Researcher: The target is a DsbA family protein from Ligilactobacillus: MLDMYLFINPLGSTCYHTEQNILKLGDSLNEKINFNFVPLMNFKTINDVMCRMNIPLNNVDIRNRLSENIYHSSIDFKAASFQGKKKGRNFLLNVQQLVVNDQKDYNFETIKLAAQKSGLDWDIFEQDRHSKLAIEAFKQDQELATEMNVTEHPTIVVYDCSANNNSAYSFSGCESLDEIKKVLLSQRQQNSSGTSIMKLC

The starting minibinder is: MKQKIIDFMKGAFFMIKPNAEPEDFERIKKRYYKLLDKIRKSKDSDEKKMKEVRDFFKKAVDEAGLQQFFNVDEDIEEVLNN

The predicted pose of the binder on its target:
């Protein structure tokens, strides 16, 4: 069994085929995969987003607007996930389609459309996205990133639960799943008595 | 420049809350509002105001254990001196 964590910007690009590619990895290894999207926001991630968008880092107005939008989309993703893991992931992917591919602003209209496309109960979602529970869920995601020594996105952390020592491996984003498979198989052939953490990005 | 410094302070403070323990955040919050009020009323040079902001965030980041995420000297230089 593999536990996989993908650390992301909810408003950035995500590989639309990431879930299917992960299932293919599970089939290829004959294993179940527990997959989780984890929103990550800090000063480094905001700087990285601005650099990727070719926006000068000294543009404080855009910096603050990005931070607010990424924060609120992260909270909204956690709130959507209260209605089920699949609905939460669908909300995230629909948001990315609307914002990244369709170039829409992250505003009330976009949020409502993404929620509708994801089959969310709107009244429950609207209540949850303003709740302390959603904020606390997001704070737990930041704590998880700290525990895993993840400071940037995209990052994939893979826990091989078949290893005696809870071996973990870190990979850059939606990099080739063949690379992930190669590392996992190589480490399983070696003595698994030690903890091994590998950061590929 | 005064407004840019204030806007930077607000954005940086906004990002500490989700990344800090509640106890650390409450201590940082009290000092933040005192500094923000001081900067708003200040007639000091931009250089002096920026130094006070840098010193505040260096201490806040250290107290919250956020050094991996925020290089205060480098980030303030990049954002406020350009």
């Amino acid at each position: 069994m593999l536990d996989m964590y993908l650390f992301i910007n909810p408003l950035g690009s995500t590989c639309y085929h990431t879930e299917q590619n992960i299932l293919k990895l599970g089939d290829s290894l004959n294993e179940k995969i527990n997959f989780n999207f984890v929103p990550l926001m800090n000063f480094k991630t905001i700087n990285d987003v601005m650099c990727r968008m070719n926006i000068p880092l000294n543009n404080v107005d855009i910096r603050n607007r990005l931070s607010e939008n990424i924060y609120h989309s992260s909270i909204d993703f956690k709130a959507a996930s209260f209605q089920g893991k699949k609905k939460g992931r669908n909300f995230l992917l629909n948001v990315q389609q609307l914002v990244v591919n369709d170039q829409k602003d992250y505003n009330f209209e976009t949020i409502k459309l993404a929620a509708q496309k994801s089959g969310l109960d709107w009244d429950i979602f609207e209540q949850d996205r303003h709740s302390k529970l959603a904020i606390e869920a997001f704070k737990q995601d930041q704590e998880l990133a700290t525990e895993m020594n993840v400071t940037e996105h995209p990052t994939i952390v893979v826990y091989d639960c078949s290893a005696n020592n809870n071996s973990a491996y870190s990979f850059s984003g939606c990099e080739s799943l063949d690379e992930i498979k190669k590392v996992l198989l190589s480490q399983r052939q070696q003595n698994s008595s030690g903890t091994s953490i590998m950061k590929l990005c | 420049m005064k407004q840019k410094i204030i806007d930077f302070m607000k954005g940086a403070f906004f990002m500490i809350k989700p990344n800090a323990e509640p106890e650390d955040f409450e201590r940082i919050k009290k000092r933040y509002y005192k500094l923000l009020d001081k900067i708003r009323k200040s007639k000091d040079s931009d250089e002096k105001k920026m130094k006070e902001v840098r010193d505040f965030f260096k201490k806040a980041v250290d107290e919250a254990g956020l050094q991996q995420f925020f290089n205060v000297d480098e980030d303030i230089e990049e954002v406020l001196n350009n």

Modeller: All structures and binding effects here are computed, not measured.

Researcher: The first round pairs F70E, in a binder loop, with V79H, in helix 4. F70 rests against target F43, and V79 against target N58. What does the pair do to the strength of the complex?

Modeller: It is predicted to weaken it greatly. No reliable binding arrangement emerges. Putting a charge beside an aromatic ring may be costly, but the two effects cannot be separated.

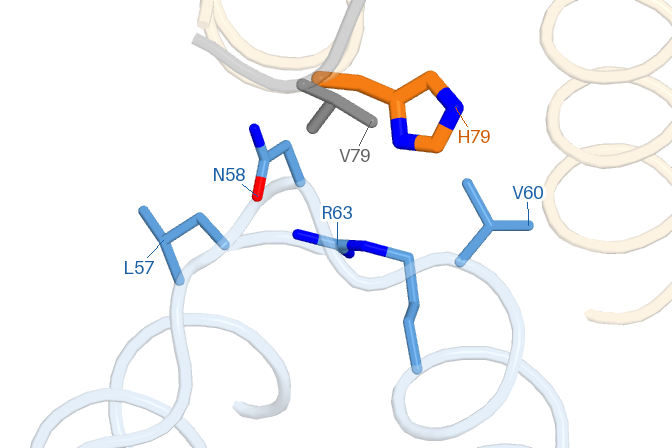
V79H near target L57, N58, V60 and R63, with the old side chain gray, the new one orange and target residues blue. These views use one predicted model apiece and draw its polar contacts as dashes; the text follows the consensus of the predictions, so the two can differ.

Researcher: Back on the starting design, loop residue F69 touches target N42 and T151 and shares a backbone hydrogen bond with K44. Tell me what F69M with F70Y, beside target F43, does to affinity.

Modeller: It lowers predicted affinity sharply, leaving the binder's placement uncertain. The loop may miss the ring at 69 or lack room for a hydroxyl at 70.

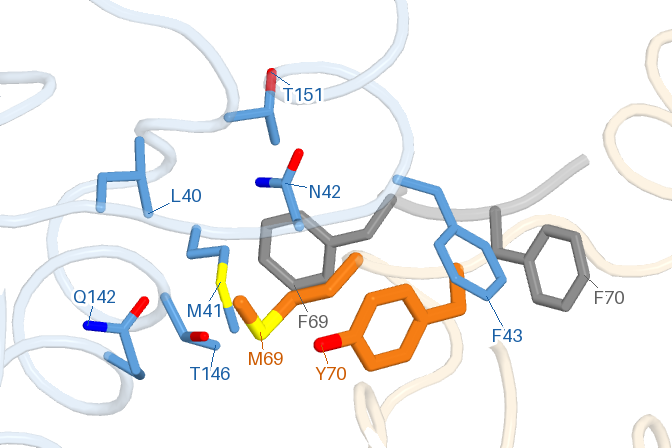
F69M and F70Y near target M41, N42, F43 and T151.

Researcher: In helix 1, F14 contacts target S67, E68 and Y71, while M15 contacts target M41, N42, F43 and I46. Does the F14Q, M15Q variant lose affinity?

Modeller: Yes, a large loss is predicted, with no dependable pose. Polar amides probably replace this hydrophobic packing poorly, though either substitution could be responsible.

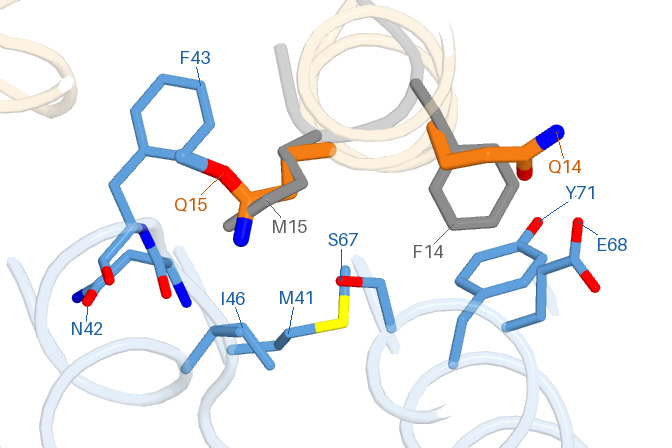
F14Q and M15Q near target M41, F43, S67, E68 and Y71.

Researcher: A12, also in helix 1, touches target F43. What does A12M do to the strength of the complex?

Modeller: It weakens the modelled complex. Methionine still touches F43, and binder F69 and D75 gain contacts with target T146 and F43 respectively, while V79 loses target N58. These changes do not clearly explain the decline.

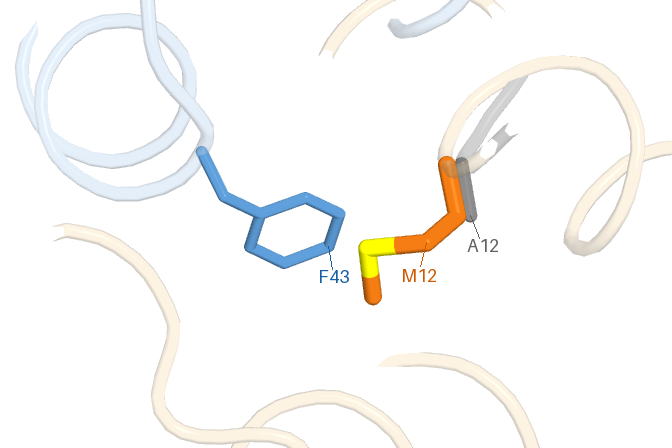
A12M beside target F43.

Researcher: Tell me what V79Y does to affinity, replacing the valine against target N58.

Modeller: It raises predicted affinity, giving the best design so far. Tyrosine lies against target F43, L57 and N58 and hydrogen-bonds to the L57 backbone. The binder shifts, with K4 leaving target V60, A12 leaving F43, and D7 trading target N64 for N58 and V60. The ring probably covers hydrophobic surface that valine cannot reach.

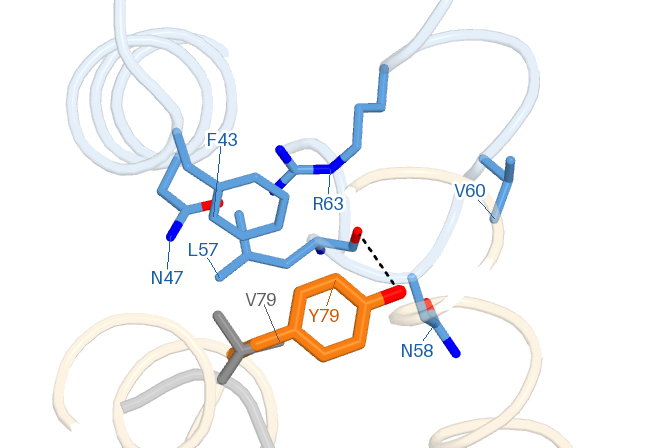
V79Y near target F43, L57 and N58, with the old binder laid onto the new pose.

Researcher: With Y79 kept, loop residue E21 forms a salt bridge with target K139, and F70 still meets target F43. Does the E21D, F70I variant lose affinity?

Modeller: Yes, predicted affinity falls steeply, and the binder cannot be placed reliably. The shorter acid may miss the lysine, or branched isoleucine may fit worse than a flat ring.

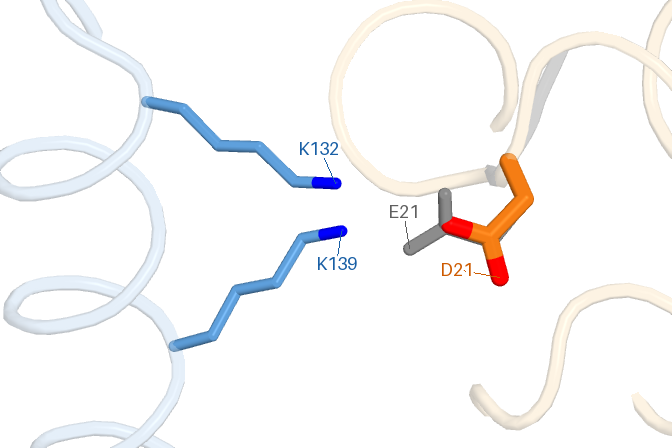
E21D near target K132 and K139, with the variant laid onto the earlier pose.

Researcher: Binder F14 now lies along target N64, S67 and E68. What does F14Y do to the strength of the complex?

Modeller: It weakens it considerably in the prediction. Tyrosine keeps N64 and hydrogen-bonds to E68, but no longer packs against S67 or E68. Accommodating the hydroxyl seems to cost more than the bond returns.

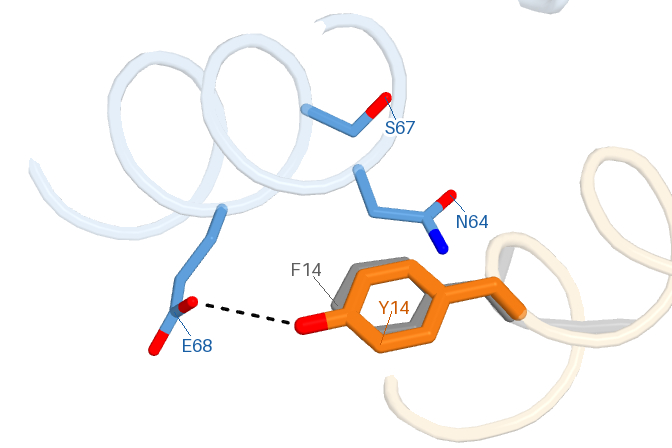
F14Y near target N64, S67 and E68.

Researcher: K4 in helix 1 grazes target N58. E78 in helix 4 hydrogen-bonds to target N47, near the similarly charged D48. Tell me what K4Q with E78S does to affinity.

Modeller: It lowers computed affinity markedly. Q4 has no lasting contact, and S78 only brushes target N47 and L57. Losing the hydrogen bond may outweigh any relief from repulsion, although K4Q could contribute.

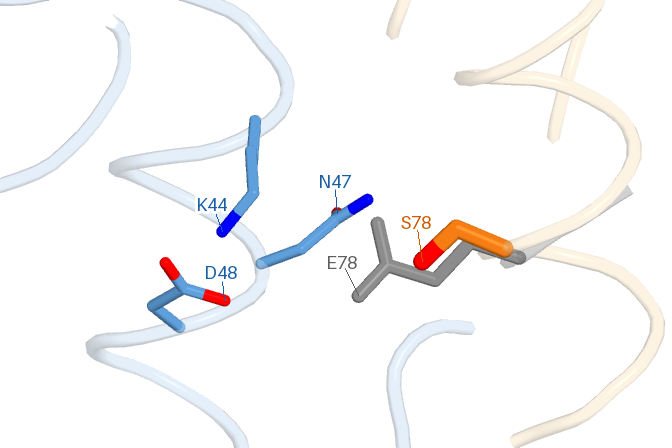
E78S near target K44, N47 and D48.

Researcher: Binder loop residue Q68 leans on target Q142. Does the Q68D variant lose affinity?

Modeller: Yes, a heavy loss is expected, and no trustworthy pose remains. Aspartate is shorter, and its charge may be unwelcome near target E143.

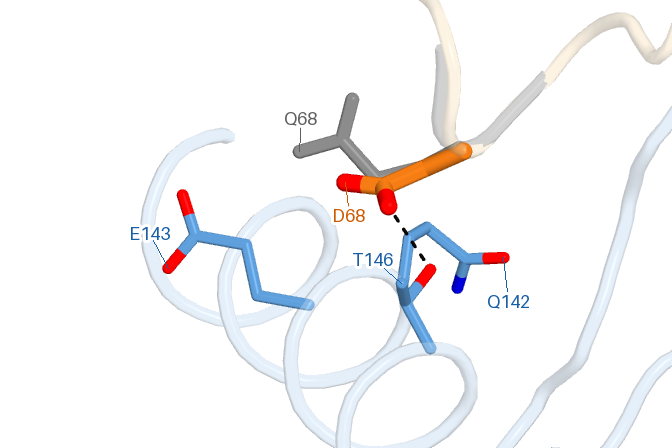
Q68D near target Q142, E143 and T146.

Researcher: F69 now contacts target M41, F138 and Q142, with a backbone hydrogen bond to F43. Y79 contacts target F43, L57 and N58. What does F69W with Y79F do to the strength of the complex?

Modeller: It is predicted to strengthen it, so both carry forward. W69 keeps the same partners. F79 gives up the hydrogen bond to target L57 but adds packing against R63. Binder D7 gains a hydrogen bond to target N58, while the E21 salt bridge goes. The hydroxyl at 79 appears dispensable, though neither substitution can take sole credit.

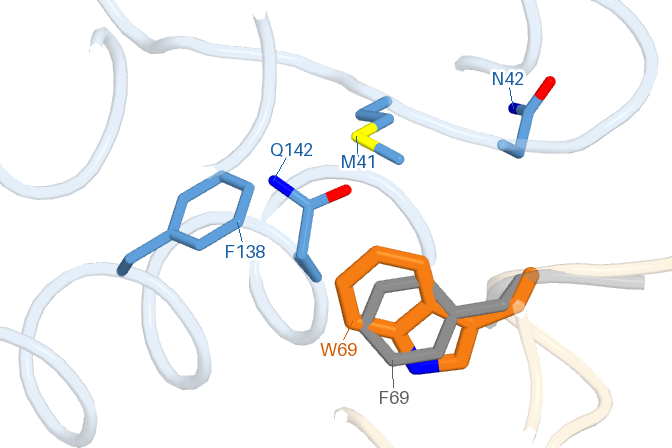
F69W near target M41, N42, F138 and Q142.

Researcher: P18 in helix 1 touches target Y71, and E78 still bonds to target N47. Tell me what P18I with E78K does to affinity.

Modeller: It lowers modelled affinity substantially. I18 reaches target M41 as well as Y71, and K78 leaves N47 for L57. The binder shifts, separating its D7 from target N58 and its F8 from target F43. Those losses may explain the drop, but it cannot be pinned on either substitution.

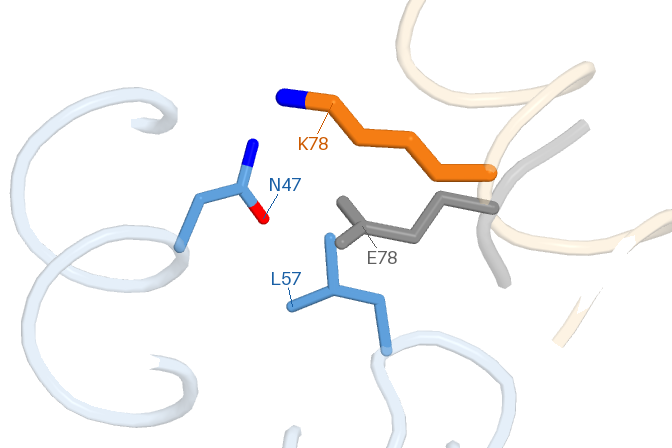
E78K near target N47 and L57, with the old binder laid onto the new pose.

Researcher: F14 sits against target N64, S67 and E68, and binder Q68 against target Q142. Does the F14Q, Q68Y variant lose affinity?

Modeller: Yes, the predicted loss is large. Y68 spreads across target Q142, E143 and T146, but Q14 keeps only N64, and the D7 hydrogen bond disappears. Given the F14Y result, reduced packing at 14 is the likelier cause.

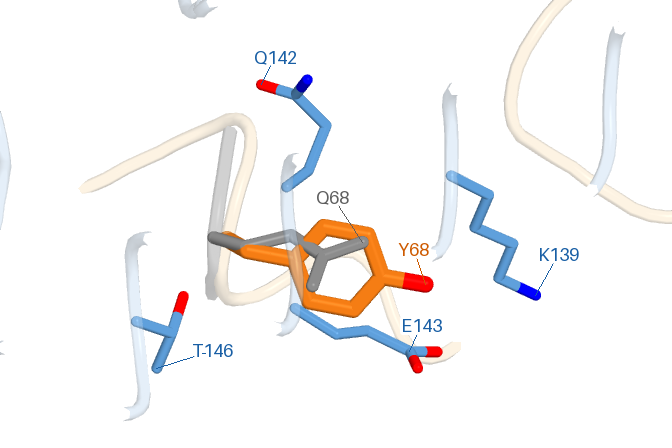
Q68Y near target K139, Q142, E143 and T146.

Researcher: P18 meets target Y71, and the binder's terminal N82 meets target L57. What does P18W with N82A do to the strength of the complex?

Modeller: It greatly weakens the computed complex. W18 contacts target E68, Y71 and H72, with a backbone hydrogen bond to Y71, and A82 retains L57. The E21 salt bridge returns, while D7 loses its bond to target N58. The contacts do not account for so large a fall.

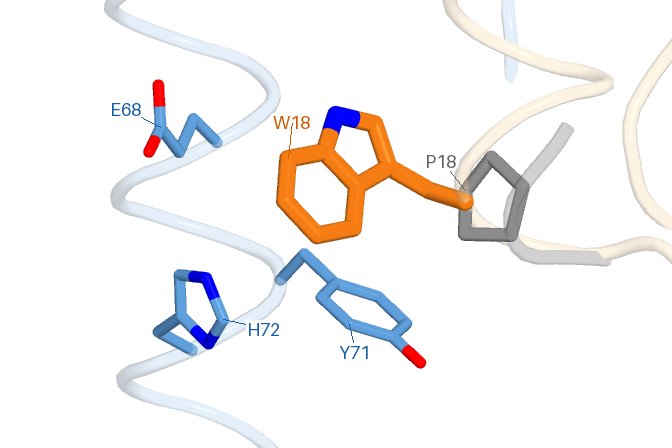
P18W near target E68, Y71 and H72.

Researcher: W69 rests on target M41, F138 and Q142, and E78 holds target N47. Tell me what W69N with E78A does to affinity.

Modeller: It lowers predicted affinity severely, with no convincing placement. The pair removes a broad ring and a hydrogen-bonding acid, and either could matter.

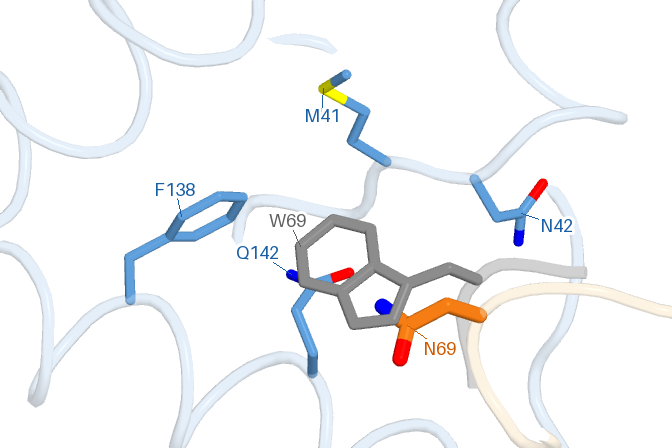
W69N near target M41, F138 and Q142, with the variant laid onto the earlier pose.

Researcher: P18L changes only the proline against target Y71. Does this variant lose affinity?

Modeller: No, it gains predicted affinity and becomes the best design so far. Leucine contacts target S67 and Y71, with a backbone hydrogen bond to Y71. Binder M15 picks up target M41, and E21 regains its salt bridge with target K139. Leucine probably suits the helix better than proline while fitting this surface.

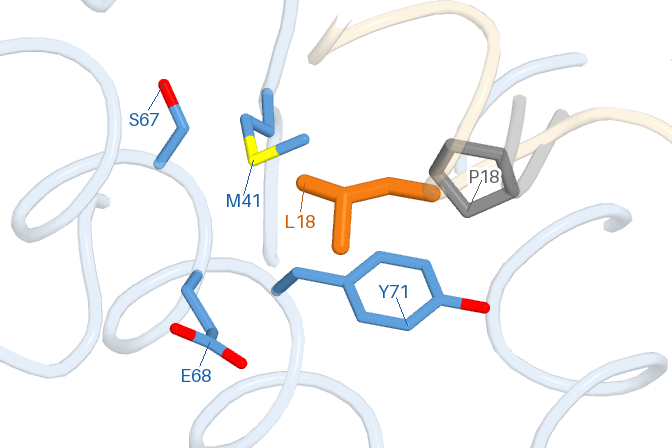
P18L near target M41, S67, E68 and Y71.

Researcher: D75 in helix 4 lies against target F43. What does D75E do to the strength of the complex?

Modeller: It is expected to weaken it sharply. E75 keeps F43 and hydrogen-bonds to target N47, and binder Q68 gains target T146. However, W69 loses target M41 and its backbone bond to F43, and D7 loses its bond to N58. The longer side chain may unseat the neighbouring loop.

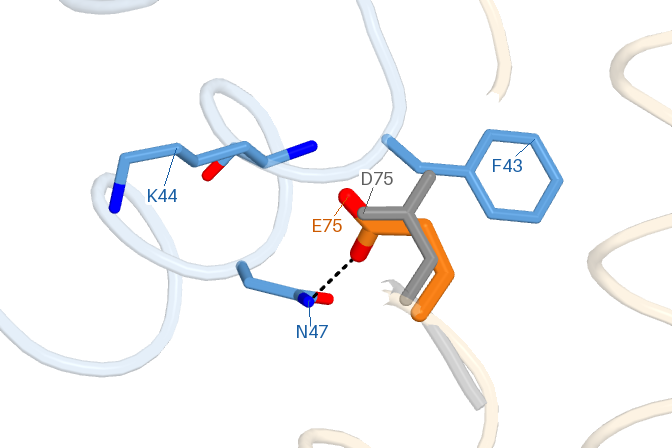
D75E near target F43, K44 and N47.

Researcher: Binder Q68 touches target Q142, and W69 touches target M41, F138 and Q142. Tell me what Q68M with W69F does to affinity.

Modeller: It raises modelled affinity, and both are kept. Each position retains its partners, including the backbone bond from 69 to target F43. Binder N19 gains a backbone hydrogen bond to target K139, while M15 loses F43. Methionine may pack more comfortably, but the contacts do not show which substitution helps.

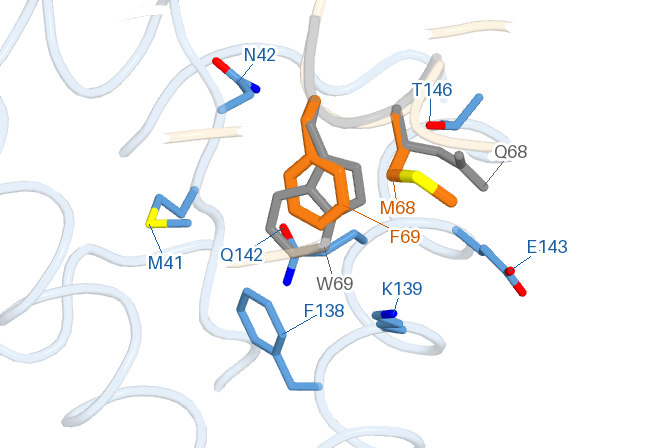
Q68M and W69F near target M41, F138, K139 and Q142.

Researcher: Which design is best overall?

Modeller: The one carrying P18L, Q68M and V79F, with F69 restored. It is predicted to bind far better than the start: MKQKIIDFMKGAFFMIKLNAEPEDFERIKKRYYKLLDKIRKSKDSDEKKMKEVRDFFKKAVDEAGLQMFFNVDEDIEEFLNN

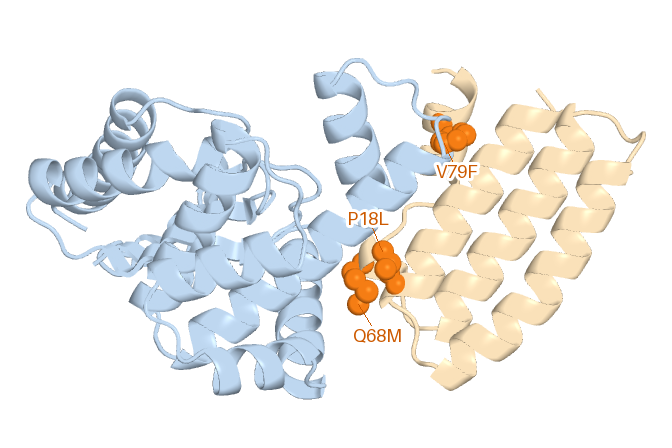
The whole final complex, with the target pale blue, the binder pale orange and side chains that differ from the start as orange spheres.

Researcher: What does this target want from a binder?

Modeller: The predictions favor hydrophobic packing from three parts of the binder. Helix 1 supplies F14 against target N64, S67 and E68, M15 against target M41 and N42, and L18 against target Y71. The loop supplies uncharged M68 beside target Q142, an aromatic at 69 against target M41 and F138, and F70 against target F43. Helix 4 supplies an aromatic at 79 across target F43, L57 and N58.

They also favor keeping the binder's acids, with D7, E21, D75 and E78 meeting target N58, K139, F43 and N47 respectively. Support for M15, E21, M68, F69, F70 and E78 comes from paired substitutions, and for D7 only from contacts.

They disfavor methionine at 12, tyrosine at 14, aspartate at 68 and glutamate at 75, along with pairs that strip away interface rings. A new hydrogen bond is not expected to help when it costs well-fitted packing at 14 or 69.